# Pairing a minibinder with a strand of fructose-bisphosphate aldolase

An exposed β-strand offers a binder backbone hydrogen bonds, but water competes for them, and charged side chains nearby are costly to cover without suitable partners. This is the problem facing a 69-residue minibinder at a site on fructose-bisphosphate aldolase from Rossellomorea, whose sequence here may represent a single domain.

Target: MHISRGAVISYINDEEYKELSTEGLDHPSKNDFRKFTFTLNIEHSEDVIKRDITFPDDQVWKKTIDTIDGQKRYWVGKGNEQNNEDENVVTYYREFIFYSKGLTNKDIKKALNTIEFEVYIETEVGTPTEETYRVGDYIEVPSQSGH

Starting binder: MRVRWYFDDAGSERRPSLKAYARFIREMYRWIEEHADELSPEELAEQYARLRRAIERFFRWLEEERRRQ

Folding the sequences together gives this model.
Amino acid sequence: MHISRGAVISYINDEEYKELSTEGLDHPSKNDFRKFTFTLNIEHSEDVIKRDITFPDDQVWKKTIDTIDGQKRYWVGKGNEQNNEDENVVTYYREFIFYSKGLTNKDIKKALNTIEFEVYIETEVGTPTEETYRVGDYIEVPSQSGH
Amino acid sequence: MRVRWYFDDAGSERRPSLKAYARFIREMYRWIEEHADELSPEELAEQYARLRRAIERFFRWLEEERRRQ
Repeated sequence: MHISRGAVISYINDEEYKELSTEGLDHPSKNDFRKFTFTLNIEHSEDVIKRDITFPDDQVWKKTIDTIDGQKRYWVGKGNEQNNEDENVVTYYREFIFYSKGLTNKDIKKALNTIEFEVYIETEVGTPTEETYRVGDYIEVPSQSGH
Repeated sequence: MRVRWYFDDAGSERRPSLKAYARFIREMYRWIEEHADELSPEELAEQYARLRRAIERFFRWLEEERRRQ
């Protein structure tokens, strides 16, 4: 059984910035925005007798980001997911662009640690895997590369 | 392989342009083409149906933008 998860915070490129609304912001620049990405991949064998994987609610990403200091900070997000009981693979991908001016990486990590994935996997032999993955635990800090 | 797609434009009063949504549609299409060998005919048809619905939403959104002009 293989489980991988990862999170990255990066700066956005010029094309991404051109497509954002900056009206109402004080002296906005490209570096005021960051992109967050999260991935979860689970691959297992056919000898799994029970699999129960709970993804966070779709709205939780926006709610969490906008709650850090009460300012609207969530701009745009996209992703995909796959969690079909008849398959040996589970995937979850989300990314979003947010207004990060005035936030530390610690602020962002603390907020994202309220977002959880619950994983239960039982095999014929051995102790079941029962784990909670907190998104903020996997953030690469600092995520300044990529400009 | 059955995949659910997500797009959310809940930012400031000015959302990302319809250009950003069009790019998302192209990403869906590229994914389908890259994974076509791994999909059954039924799964492939389902993915193209999802793409079609995204395209239909794009044109509805475009029409709504024109009415707000």

The binder's strand initially pairs with target G77, G79 and E81, while its first helix reaches target E19 and K78. All structures and binding outcomes are computed, and none has been tested by experiment. Each trial modifies the running best, which changes only when a variant surpasses it.

## Trial 1: R to Y at position 15

Binder R15, in a loop, only grazes target S21. The predicted effect of tyrosine on binding, judged against the running best, is a reduction. The variant has no reliable pose, so its contacts cannot supply a reason.

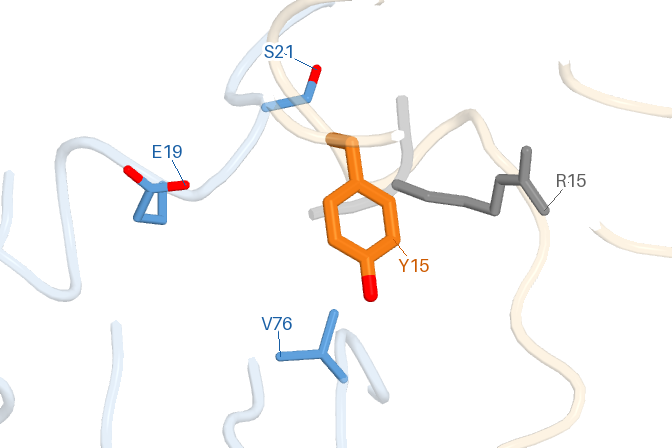
R to Y at position 15 near target E19, S21 and V76, with the old side chain gray, the new one orange and target residues blue. Dashes in these pictures mark polar contacts in a single prediction; the discussion ignores those that don't recur across predictions.

## Trial 2: R to H at position 4 and W to Q at position 5

In the binder's strand, R4 forms salt bridges with target D58 and E81 and pairs with the E81 backbone, while W5 rests against target N80. After both replacements, the binder shows a large predicted loss in affinity. No pose is dependable. Mostly uncharged histidine is probably a poor substitute between two carboxylates, but the replacements cannot be judged separately.

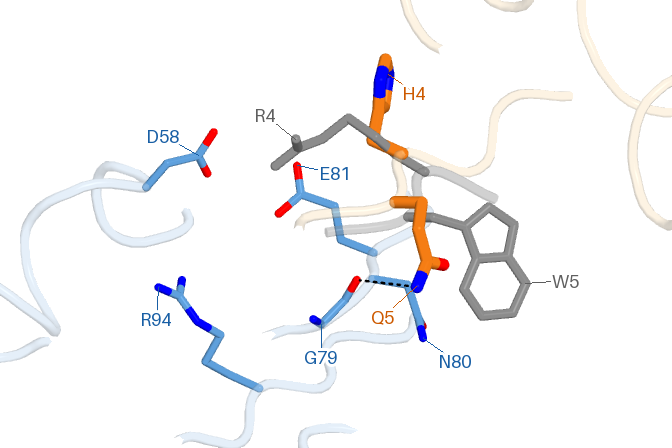
The replacements at positions 4 and 5, with target D58, G79, N80, E81 and R94.

## Trial 3: P to I at position 16

Binder loop residue P16 lies against target V76. The isoleucine variant's affinity is predicted to be higher than that of the running best, and it is carried forward.

I16 keeps the V76 contact. Binder R2 and R15 gain backbone hydrogen bonds with target N83 and S21 respectively, and binder E13 pairs with target K72, although binder W5 leaves target N80. Isoleucine plausibly suits the nonpolar valine while freeing the loop from proline's constraint.

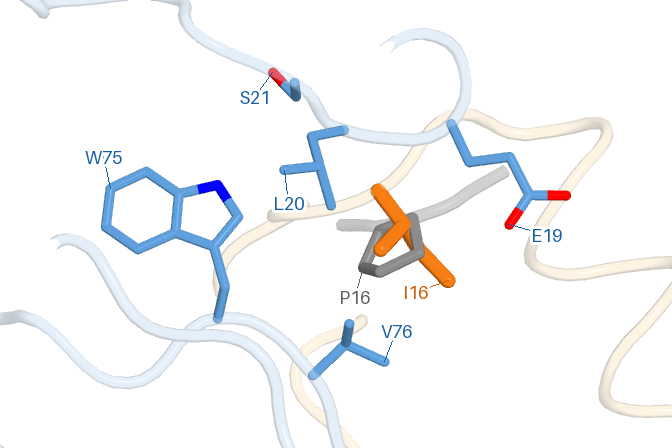
P to I at position 16, with target E19, L20, S21, W75 and V76.

## Trial 4: R to T at position 2

Binder R2, just before the strand, shares a backbone hydrogen bond with target N83. With threonine, the complex is expected to be less stable. T2 retains that bond and adds one to target N84, so the contacts do not explain the decline.

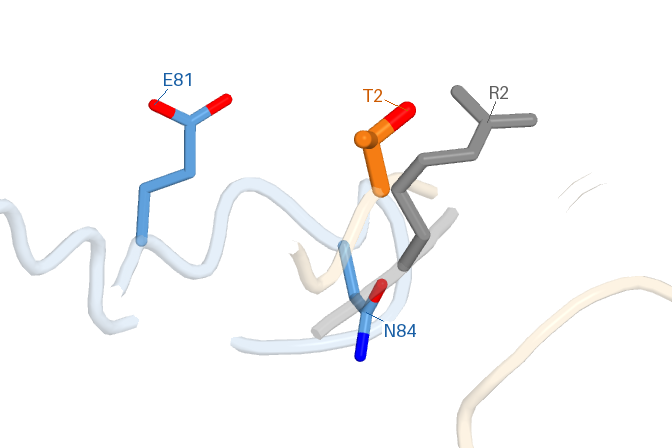
R to T at position 2, with target E81 and N84.

## Trial 5: A to K at position 10

Binder A10 sits in a loop, brushing target W75. Carrying lysine, the binder forms a weaker predicted interaction than the running best. K10 finds no lasting partner, and the salt bridge from binder E13 to target K72 disappears. A long cationic side chain may be awkward near the target's own lysines.

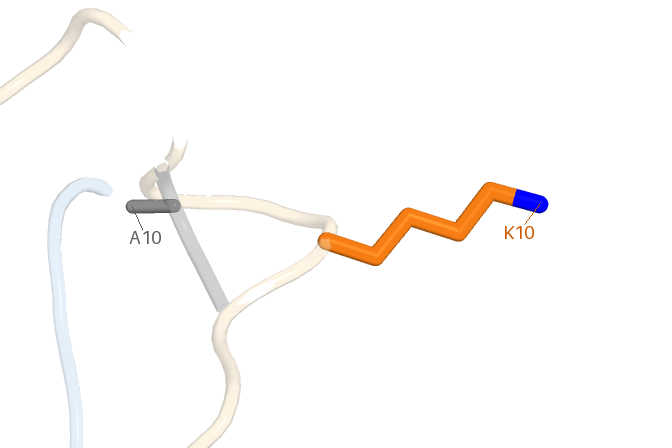
A to K at position 10, with the old binder laid onto the new pose and no target residue near enough to draw.

## Trial 6: W to Y at position 5 and D to Q at position 8

In the binder's strand, W5 now leans on target K78. Binder D8 contacts target Y74, pairs with the G77 backbone and forms a salt bridge with R94. The computed verdict is an improved binder, and both replacements are carried forward.

Y5 makes only glancing contacts. Q8 gives up the salt bridge but keeps the G77 pairing, hydrogen-bonds to target Q59 and, through a backbone group, to Y74, and lies against K62 and Y74. Binder A10 gains a backbone bond with target W75, and binder R68 pairs with target E23, while the E13 bridge is lost. Glutamine's reach and ability to both donate and accept hydrogen bonds may help, though neither replacement is isolated.

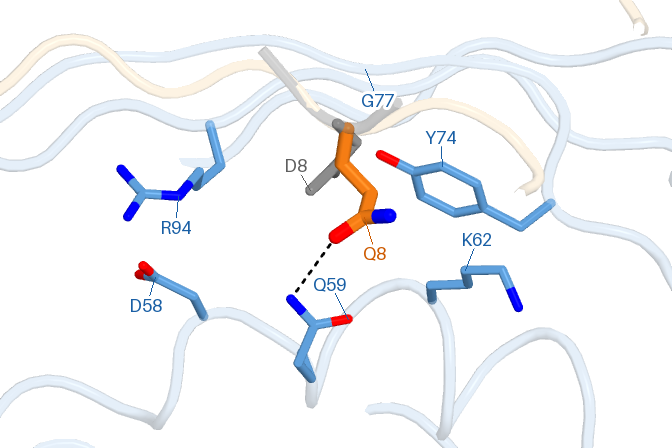
D to Q at position 8, with target D58, Q59, K62, Y74, G77 and R94.

## Trial 7: Y to D at position 6

Binder strand residue Y6 nestles against target D58, K78, G79 and R94, hydrogen-bonding to the backbones of D58 and G79. The predicted effect of aspartate is roughly neutral, and the running best stands. D6 keeps the G79 pairing and forms a salt bridge with R94, but approaches the like-charged D58. Here the new ion pair may offset the lost ring.

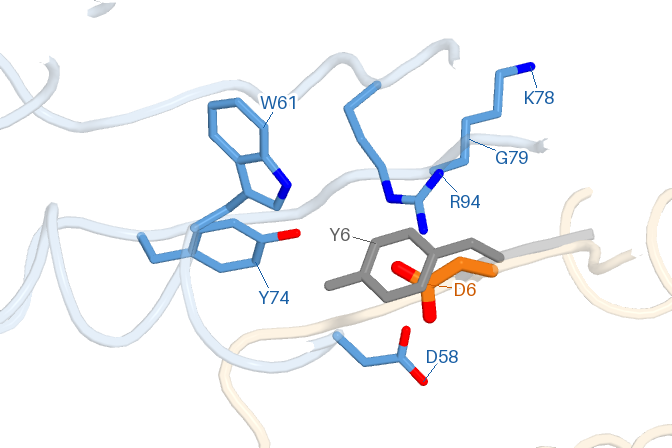
Y to D at position 6, with target D58, W61, Y74, K78, G79 and R94.

## Trial 8: A to K at position 10

Binder A10 now shares a backbone hydrogen bond with target W75. After replacement with lysine, the binder shows a large predicted loss in affinity. That bond and the bridge from binder R68 to target E23 vanish, and K10 lies near target K62 and K72. Charge repulsion is a likely contributor, consistent with trial 5.

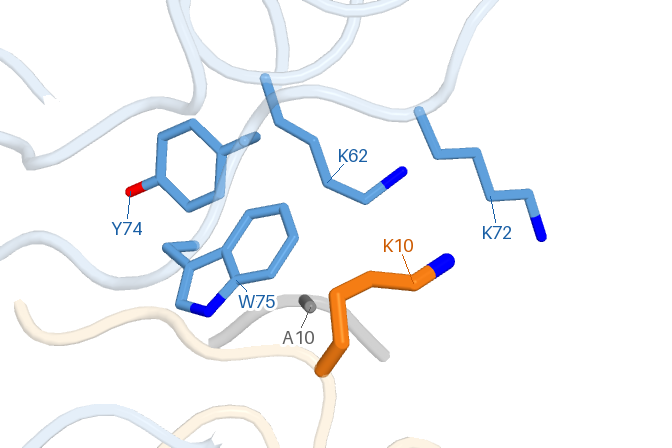
A to K at position 10, with target K62, K72, Y74 and W75.

## Trial 9: F to M at position 24

From the binder's first helix, F24 contacts target V76 and K78. The methionine variant's modelled affinity is higher, and it becomes the running best. M24 touches only V76. A flexible nonpolar chain may fit the valine more comfortably than a rigid ring, although no new contact accounts for the gain.

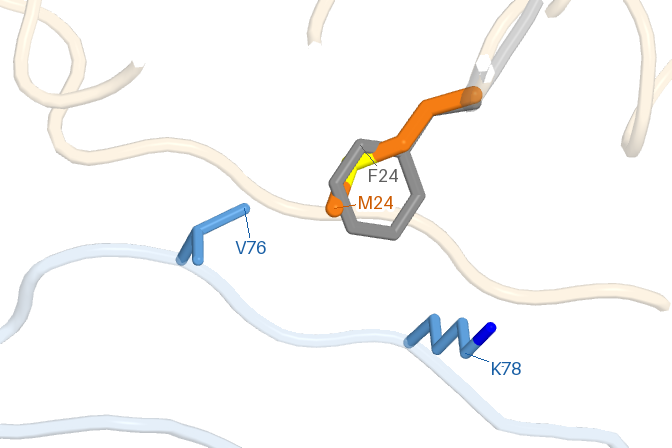
F to M at position 24, with target V76 and K78.

## Trial 10: Y to D at position 6 and K to G at position 19

Binder Y6 retains its contacts around target D58 and R94, whereas binder K19, in the first helix, has no steady partner. With both replacements, the complex is expected to be far less stable. D6 again pairs with R94 close to D58, G19 makes no lasting contact, and binder R15 loses a hydrogen bond to the target E23 backbone. Glycine may loosen the helix, adding to any cost of removing tyrosine.

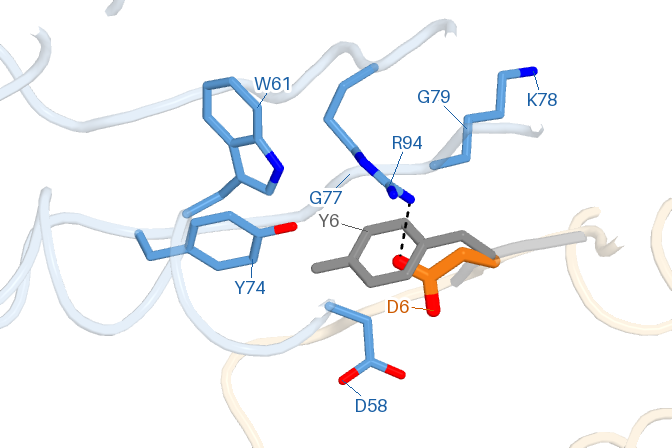
Y to D at position 6, with target D58, W61, Y74, G77, K78, G79 and R94.

## Trial 11: Y to D at position 6 and Q to N at position 8

Binder Y6 and Q8 pair with target G79 and G77, their side chains reaching D58 and Q59 respectively. Carrying both replacements, the binder forms a much weaker predicted interaction. The pose shifts, D6 and N8 merely skim the target strand, and backbone bonds to target E81 and N83 are lost. Shortening both side chains probably leaves too little to hold the strands in register.

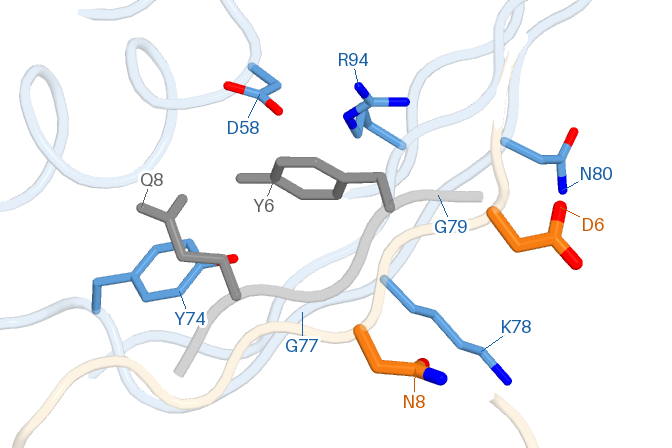
The replacements at positions 6 and 8, with target D58, Y74, G77, K78, G79, N80 and R94.

## Trial 12: Y to D at position 6

Binder Y6, still against target D58, K78, G79 and R94, is replaced alone, now with M24 present. The computed verdict is an impaired binder. D6 bonds to G79 and R94, but the ring's packing is gone, as is the bond from binder R15 to target E23. Taken with trial 7, this suggests that the salt bridge compensates for tyrosine only unreliably.

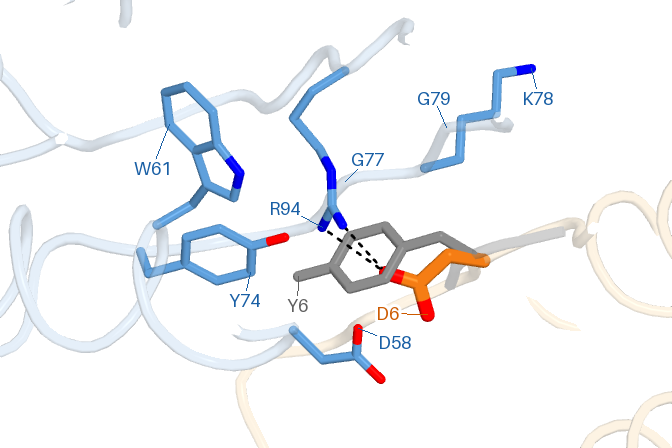
Y to D at position 6, with target D58, W61, Y74, G77, K78, G79 and R94.

## Trial 13: R to T at position 2 and V to A at position 3

Binder R2 pairs with the target N83 backbone, and binder V3, in the strand, lightly touches target E81 and Q82. The predicted effect of the two replacements is a reduction in binding. Both positions keep their contacts, while binder R15 switches its hydrogen bond from target E23 to Y74. The result echoes trial 4, again without a clear structural cause.

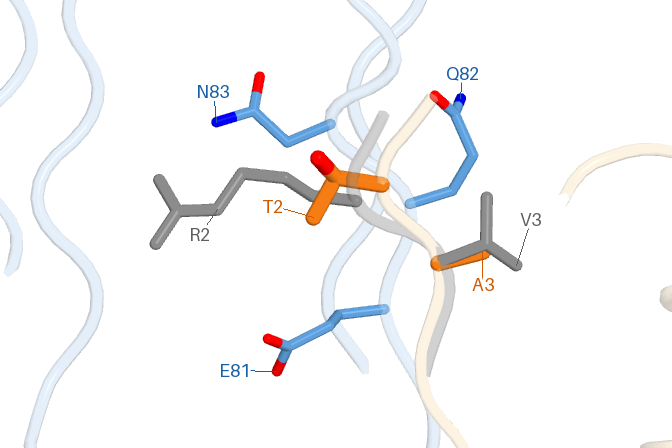
The replacements at positions 2 and 3, with target E81, Q82 and N83.

## Trial 14: A to G at position 20

Binder A20, in the first helix, presses against target E19. After replacement with glycine, the binder shows a large predicted loss in affinity. G20 scarcely reaches E19, and although binder S17 gains contacts there, binder M24 leaves target V76 and binder R50 loses its salt bridge with target D58. Alanine's methyl group probably both fills a small space and steadies the helix.

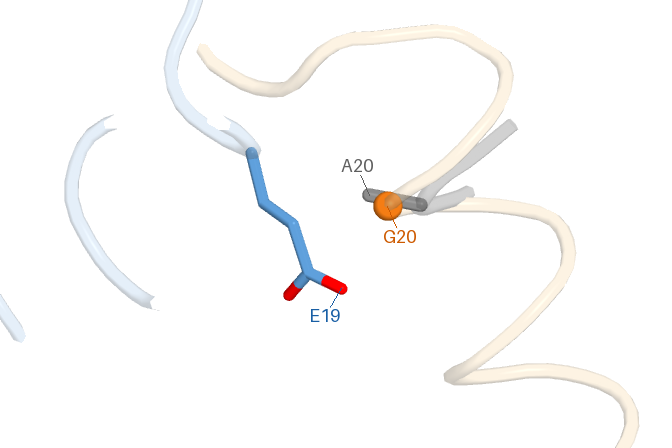
A to G at position 20, with target E19.

## Trial 15: E to W at position 27 and R to W at position 68

Binder E27, in the first helix, forms a salt bridge with target K78, and binder R68, in the second, forms one with target E23. The double variant's predicted affinity is far lower. Neither tryptophan makes a steady target contact. Two charge pairs are apparently surrendered for little return, though their individual worth is unresolved.

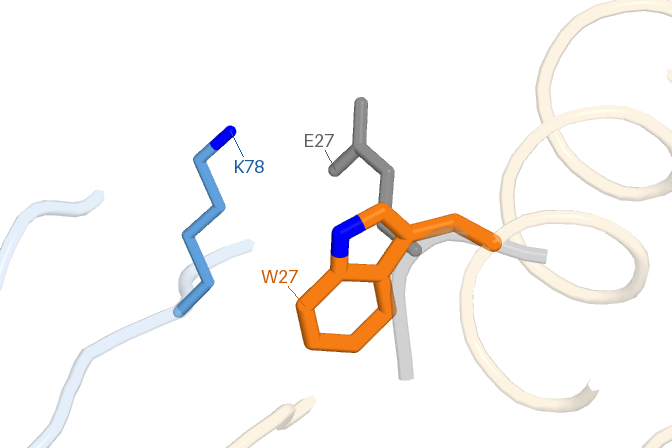
E to W at position 27, with target K78.

## Trial 16: R to V at position 15

Binder R15 now lies against target W75, hydrogen-bonds through its backbone to S21 and W75, and reaches the E23 backbone. With valine, the complex is expected to be far less stable. V15 preserves all but the E23 bond, and binder E13 regains target K72. As tyrosine also fares poorly, arginine's flexible, charged side chain may matter, although that bond cannot explain trial 1, when it had not yet formed.

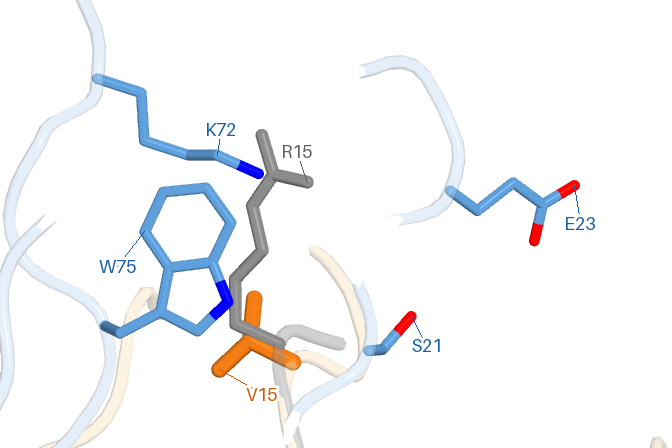
R to V at position 15, with target S21, E23, K72 and W75.

## The resulting design

The overall best comes from trial 9 and carries W to Y at position 5, D to Q at position 8, P to I at position 16 and F to M at position 24. Its predicted binding is far better than that of the start, and its interface is modelled with confidence.

Final binder: MRVRYYFQDAGSERRISLKAYARMIREMYRWIEEHADELSPEELAEQYARLRRAIERFFRWLEEERRRQ

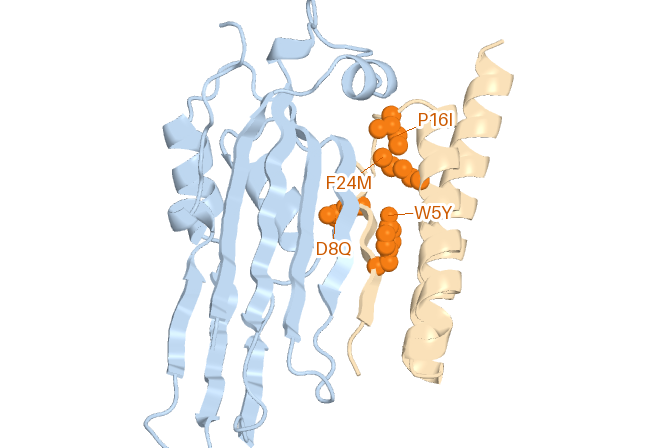
The whole final complex, with the target pale blue, the binder pale orange and side chains that differ from the start as orange spheres.

## What this target wants from a binder

The predictions favor a strand paired with target E81, G79 and G77 through binder positions 4, 6 and 8. These carry arginine for target D58 and E81, tyrosine beside R94, and a long neutral amide reaching Q59, though the evidence at positions 4 and 8 comes from paired replacements. Target V76 suits nonpolar, aliphatic side chains at binder positions 16 and 24. Alanine is favored at 10 and 20, and arginine at 2 and 15, while binder E27 and R68 complement target K78 and E23.

The predictions argue against lysine at position 10, glycine at 20, shortening positions 6 and 8 together, and exchanging both salt bridges at 27 and 68 for bulky aromatic rings.